User: The target is the core-binding domain of Vibrio parahaemolyticus tyrosine recombinase XerC.

Target sequence: NSLQKPLERFYEFLRSEKGLSLHTQRNYKQQLETMAQHLAEMGLKDWSQVDAGWVRQLAGKGMREGMKASSLATRLSSLRSFFDFLI

Starting nanobody, numbered sequentially along the chain: QVQLVESGGGLVQAGGSLRLSCAASGSISNFFIMGWYRQAPGKQRELVAAIVILERTKYADSVKGRFTISRGNAKNTVYLQMNSLSVEDTAVYYCAASPNTGAGGYSYEEAYEYWGQGTQVTVSS

This is the structural model for those sequences.
């Protein structure tokens, strides 16, 4: 699964990272798995199909569904951390 | 089939600036990562800068503060603005890209699927 393989490598990286709390690891995993599910539901197969517009649309949807601003910020942080890992 | 074409190289005096461009042609219009490598005579090819979506970037320590990587509106174009050039920046600069994440881990050259033919940058003192 082209969405899941990079995520599994990232989670292994997070487990080895000194100073990173289990709380943060769980939150990043939850956010990234949710976003992967959204991509899959749209028929998208790769993280390269994520762009700023898609991220803004998810933020808007999340707010309409009652997601707090702090949770949306964590979602963005998880994406940035993941992309930094992939570089 | 995809071809990466670099432009903007040339001869410049130390302290000067150049802007490199790289455009992809062919069937792929959307790249997850694009970046620049350089190879000086007798040296191994090294990463200069890379960019992924959401403006995440990475720079070699030797160019931080002097070089800026950016992406065009179309996700098949990347630029490298090079300021405060010195003779040690003289090299062939290569554009590299991959359209997908694969398994991740783009810290190594072999992770990039497509490479340009290179453009020469020569900095004179």
């Amino acid at each position: 699964n082209s969405l899941q393989k990079p995520l599994e490598r990232f989670y292994e990286f997070l487990r080895s990272e000194k100073g990173l709390s289990l709380h943060t690891q769980r939150n990043y995993k939850q956010q990234l798995e949710t976003m992967a599910q959204h991509l899959a539901e749209m028929g998208l197969k790769d993280w390269s199909q994520v762009d700023a517009g898609w991220v803004r649309q998810l933020a808007g949807k999340g707010m309409r569904e009652g997601m707090k601003a702090s949770s949306l910020a964590t979602r963005l942080s998880s994406l940035r951390s993941f992309f930094d890992f992939l570089i | 089939q995809v071809q990466l074409v670099e432009s903007g190289g040339g001869l410049v005096q130390a302290g000067g600036s150049l802007r490199l461009s790289c455009a992809a042609s062919g069937s792929i219009s959307n790249f997850f990562i694009m970046g620049w490598y350089r190879q000086a005579p007798g040296k191994q090819r090294e990463l200069v800068a890379a960019i992924v979506i959401l403006e995440r970037t990475k720079y070699a320590d030797s160019v931080k503060g002097r070089f800026t990587i950016s992406r065009g509106n179309a996700k098949n174009t990347v630029y490298l603005q090079m300021n405060s050039l010195s003779v040690e920046d003289t090299a062939v600069y290569y554009c590299a890209a991959s359209p997908n994440t694969g398994a991740g881990g783009y810290s190594y050259e072999e992770a990039y699927e497509y490479w340009g033919q290179g453009t020469q940058v020569t900095v004179s003192s």

All structures and effects on binding here are computed, not measured.

What does G102R do in the binder's CDR3?

Expert: G102 only grazes target S2, P6 and D46. The mutant ranks worse, so the starting sequence remains the working design. The model cannot place the arginine reliably; the loop may need glycine's small size or flexibility.

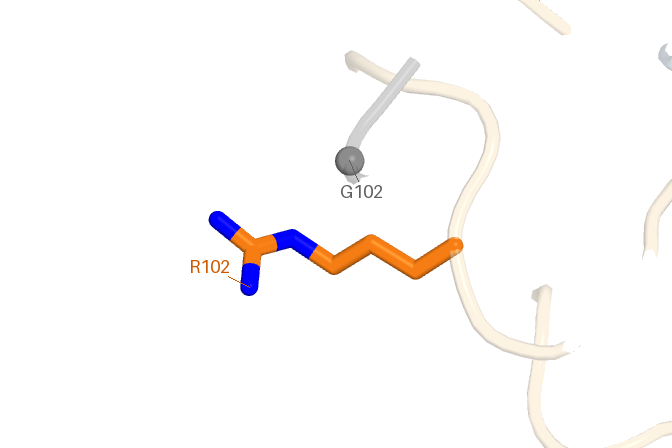
G102R overlaid on the earlier pose, with no target residue near enough to draw; close-ups show old side chains gray, new ones orange and target residues blue. In every panel, a dashed line is a polar contact in that particular model; the text counts only contacts that most of the models share.

User: What about P99S+T101A?

Expert: In CDR3, P99 makes a backbone hydrogen bond to target S48, while T101 makes one to target D46 and rests against W47 and L86. The pair ranks better and becomes the working design. S99 only brushes S48, and A101 keeps D46 and W47 but loses L86. Binder I53 gains packing on target S48, binder L54 on D51, and binder G102 gains a backbone hydrogen bond to D46. The loops may settle more comfortably, though neither substitution can be credited alone.

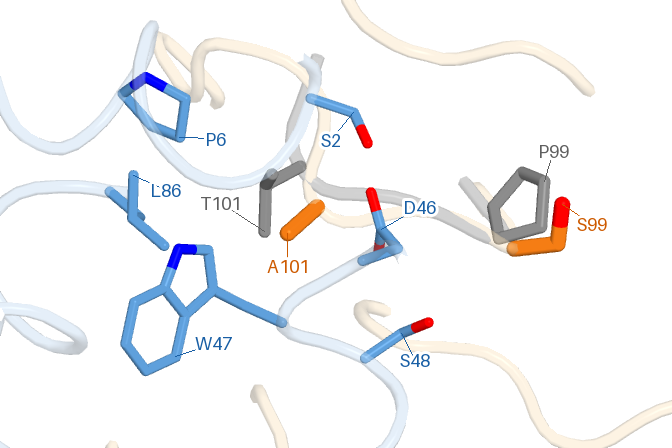
P99S+T101A with target D46, W47, S48 and L86.

User: And A101T+G102R?

Expert: Both backbones hydrogen-bond to target D46, and A101 also touches W47. This mutant is far less likely to bind, by the model, and has no dependable pose. Arginine is the likelier cause, since the starting design accommodates threonine.

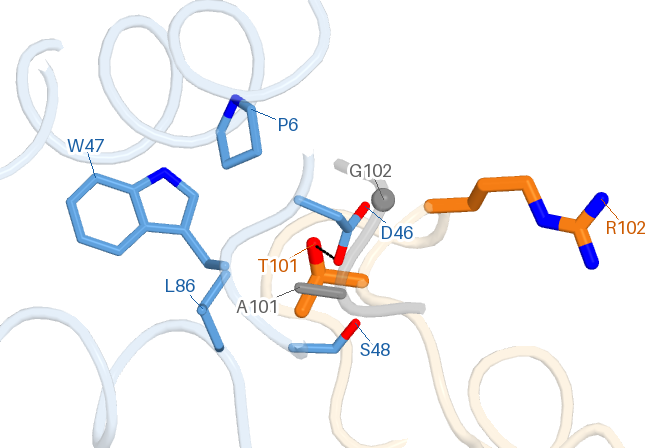
A101T+G102R with target P6, D46, W47, S48 and L86.

User: How does N100R fare?

Expert: N100, in CDR3, lies against target D46. The modelled interaction gets much weaker, with no reliable placement. Arginine could in principle pair with aspartate, but may be too long for this spot.

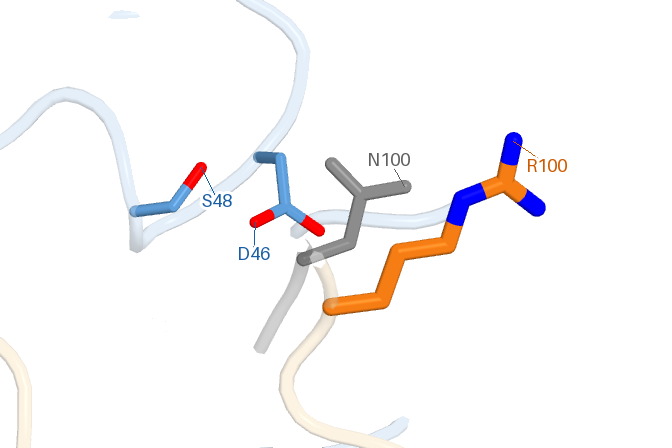
N100R overlaid on the earlier pose, beside target D46 and S48.

User: What happens with I53S+A101S?

Expert: I53, in CDR2, contacts target S48, V50 and F83, while A101 meets D46 and W47. The mutant underperforms in silico. S53 hydrogen-bonds to the V50 backbone and keeps F83; S101 keeps its D46 bond but loses W47. Binder L54 also loses target A52, and binder G102 and Y106 lose their backbone bonds to D46 and L86. This suggests a general loosening, which either serine could cause.

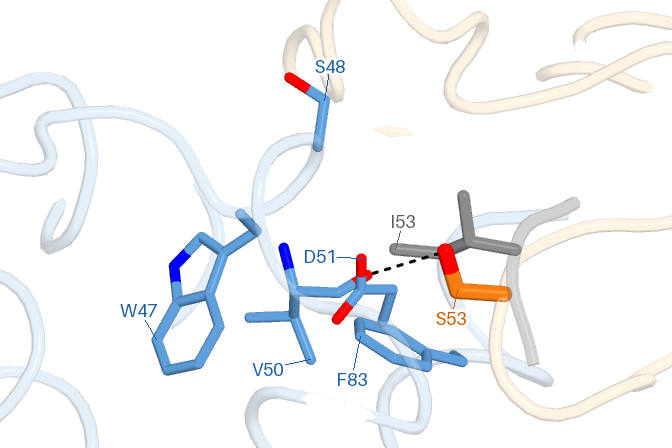
I53S with target S48, V50 and F83.

User: And I53N?

Expert: This replaces the same isoleucine against target S48, V50 and F83. It ranks far worse in this background. No trustworthy pose emerges, so contacts cannot explain the drop.

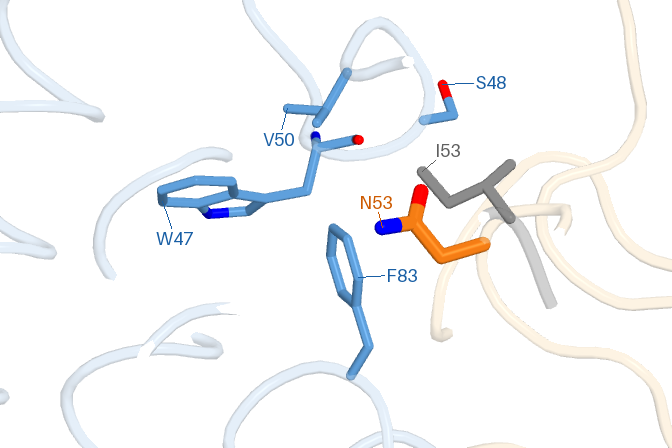
I53N overlaid on the earlier pose, near target W47, S48, V50 and F83.

User: What does Y106F do?

Expert: Y106, in CDR3, bonds backbone to backbone with target L86 and leans on I87. The mutant outperforms the working design in silico and replaces it. F106 keeps the L86 bond but not the I87 packing. Dropping the hydroxyl may suit these nonpolar neighbours, though the contacts do not account for the gain.

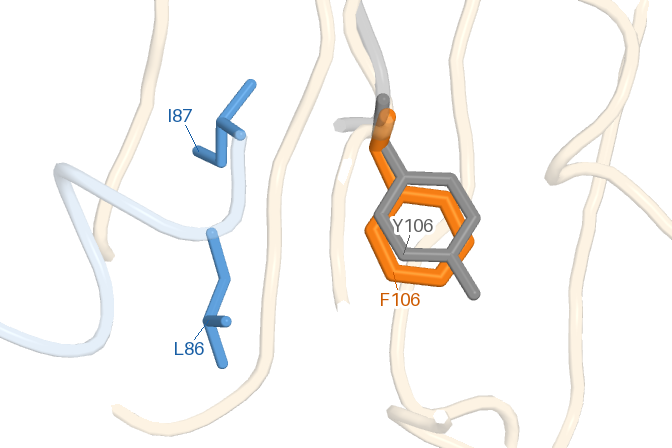
Y106F with target L86 and I87.

User: With F106 in place, what about G102R?

Expert: G102 hydrogen-bonds through its backbone to target D46. The mutant ranks far worse, and its pose is uncertain. A large side chain plausibly disturbs the turn that presents this backbone.

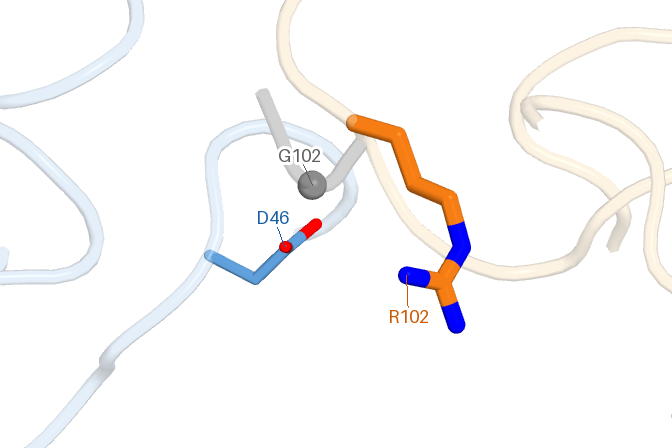
G102R overlaid on the earlier pose, beside target D46.

User: How about G104Q?

Expert: G104, also in CDR3, lightly touches target R9 and L86. By the model, binding becomes much less likely, and no clear arrangement emerges. With so little contact to lose, the glycine may matter mainly for loop shape.

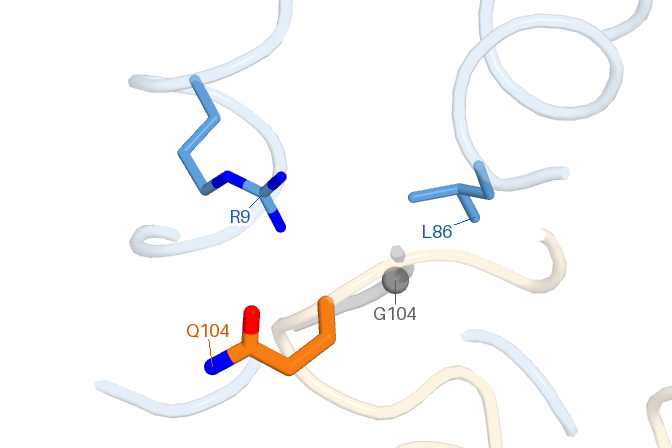
G104Q overlaid on the earlier pose, near target R9 and L86.

User: What comes of S99L+A103E?

Expert: S99 skims target S48, and A103 makes a backbone hydrogen bond to target R9. The ranking is essentially unchanged, and the pair is not kept. L99 still skims S48, E103 forms salt bridges with target K5 and R9, and binder L54 gains target V55. The cost of stripping water from the charges may offset their pairing.

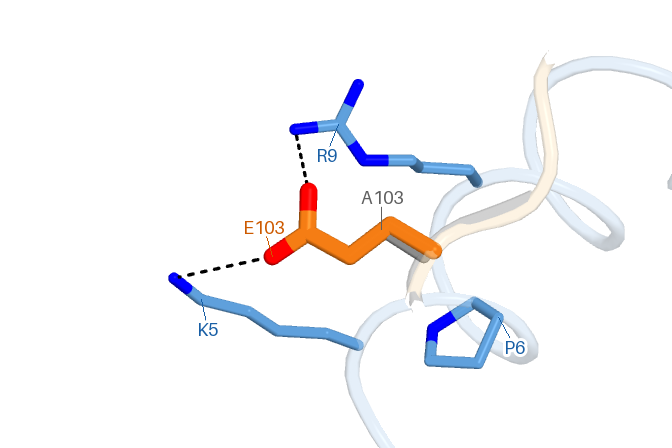
A103E with target K5, P6 and R9.

User: And L54K, in CDR2?

Expert: L54 nestles against target D51, A52 and F83. The modelled interaction gets far weaker, leaving no credible pose. Despite the nearby aspartate, the alanine and phenylalanine probably make this patch too nonpolar for a charge.

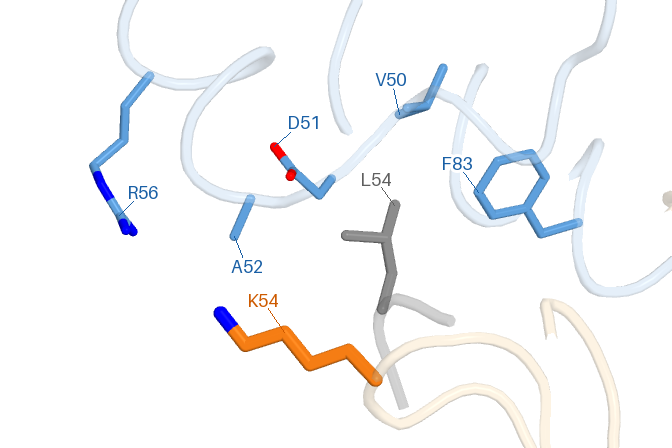
L54K overlaid on the earlier pose, near target D51, A52 and F83.

User: What about S99D+N100G?

Expert: S99 has slight contact with target S48, and N100 rests on D46. The mutant underperforms badly in silico and cannot be placed with confidence. Aspartate might repel D46, or glycine might slacken the loop; their effects cannot be separated.

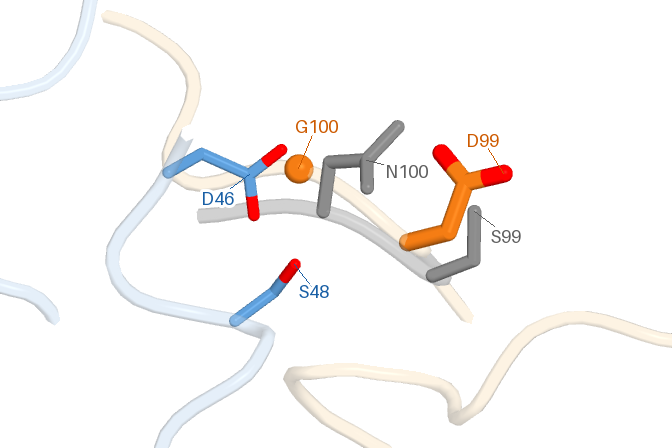
S99D+N100G with target D46 and S48.

User: How does L54R compare?

Expert: It replaces the leucine lying on target D51, A52 and F83. It ranks far below the working design, without a settled pose. As with lysine, a long charged side chain seems a poor substitute for hydrophobic packing.

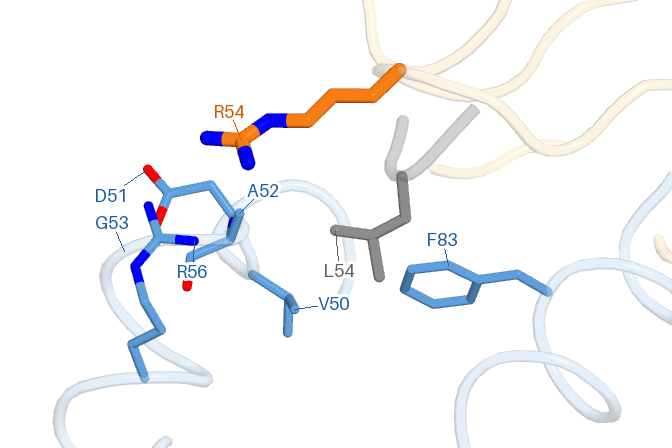
L54R overlaid on the earlier pose, near target V50, D51, A52 and F83.

User: And N100R+A101R?

Expert: N100 touches target D46, while A101 bonds to D46 through its backbone and contacts W47. The model makes this mutant much less likely to bind and offers no reliable geometry. N100R alone costs heavily in an earlier background, so the share due to A101R is unclear.

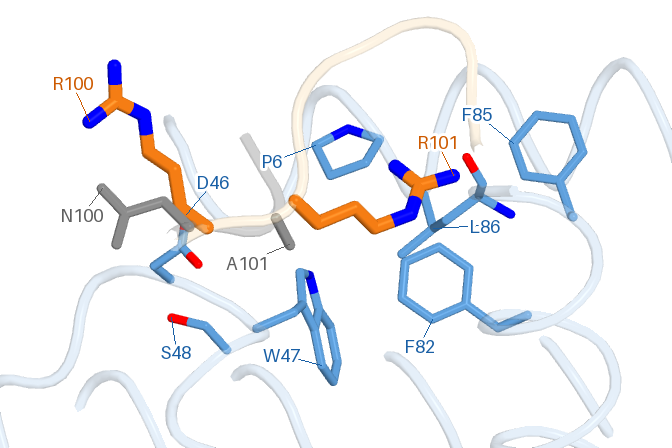
N100R+A101R overlaid on the earlier pose, near target D46, W47, S48 and L86.

User: What does I33D do in CDR1?

Expert: I33 just reaches target I87. The mutant ranks far worse, with its placement unresolved. So faint a contact hardly explains that; isoleucine may support the binder's own loops in a way aspartate cannot.

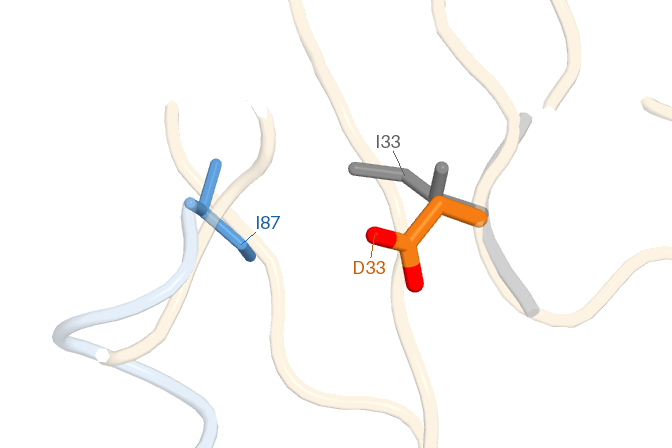
I33D overlaid on the earlier pose, beside target I87.

User: What about I53N on the current working design?

Expert: I53 still sits against target S48, V50 and F83. This time the modelled interaction gets stronger, and the substitution is carried forward. N53 hydrogen-bonds to the backbones of S48 and V50 while retaining F83, and binder F106 adds a backbone bond with target I87. The amide apparently satisfies exposed backbone groups. Only Y106F distinguishes this mutant from the earlier I53N, so the reversal may reflect coupling between the loops or variability in the prediction.

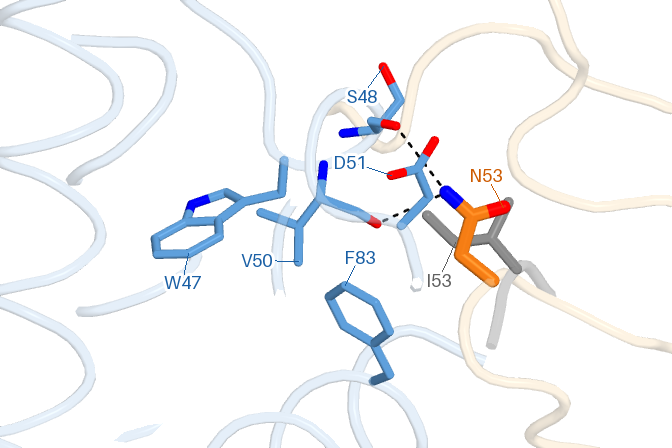
I53N with target W47, S48, V50, D51 and F83.

User: How does A101L fare?

Expert: A101 has its backbone bond to target D46 and lies against W47. The mutant underperforms by a wide margin in silico and lacks a convincing pose. Room seems limited: alanine, serine and threonine can each be placed here, but leucine may be too bulky.

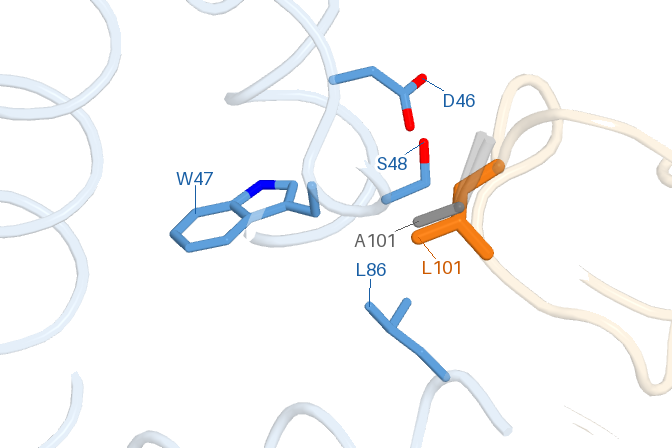
A101L with target D46, W47, S48 and L86.

User: And N53D?

Expert: N53 bonds to the target backbone at S48 and V50 and touches F83. The modelled interaction becomes much weaker, with no dependable structure. Aspartate has a similar shape but lacks the amide's hydrogen-bond donor, and probably puts a negative charge beside backbone carbonyls.

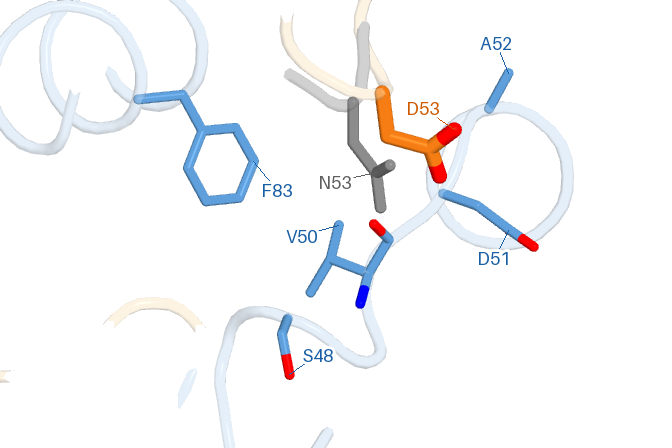
N53D with target S48, V50, D51, A52 and F83.

User: Which design is best overall?

Expert: The one carrying I53N+P99S+T101A+Y106F, which ranks far better than the start and has a confidently predicted interface.

Its sequence: QVQLVESGGGLVQAGGSLRLSCAASGSISNFFIMGWYRQAPGKQRELVAAIVNLERTKYADSVKGRFTISRGNAKNTVYLQMNSLSVEDTAVYYCAASSNAGAGGFSYEEAYEYWGQGTQVTVSS

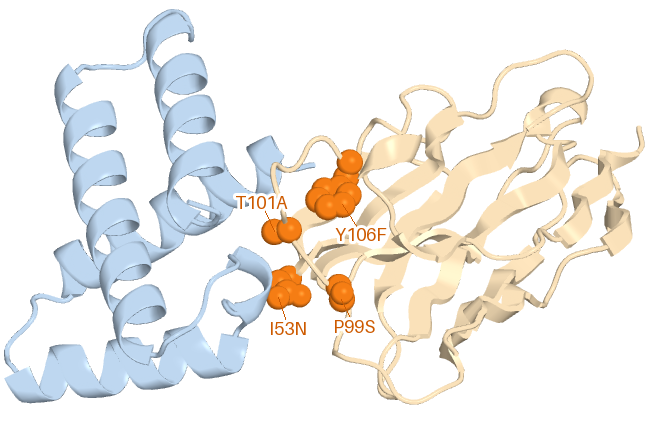
The whole final complex, with the target pale blue, the binder pale orange and side chains that differ from the start as orange spheres.

User: What does this target want from a binder?

Expert: The predictions favor nonpolar packing around target F83, L86 and I87, combined with hydrogen bonds to the target's backbone. Binder F32 covers S48, F83 and L86, and binder L54 supplies a hydrophobic side chain against D51, A52, L79 and F83. At binder position 53, a neutral amide reaching the S48 and V50 backbones is favored, at least alongside F106. Binder V52 and K58 rest on target I87, and binder R56 forms a salt bridge with D84 despite nearby R80, though these three and F32 are untested by substitution.

CDR3 works largely through its backbone: S99 bonds to target S48, A101 and G102 to D46, and G105, F106 and S107 to the L86–I87 stretch. In this loop the predictions favor asparagine at 100, a small residue at 101, glycine at 102 and 104, and phenylalanine at 106.

They argue against positive charge at binder position 54, aspartate at 33 or 53, and long or bulky side chains at 100 to 102 or 104. Added salt bridges to target K5 and R9 bring no evident predicted benefit in the mutant that forms them.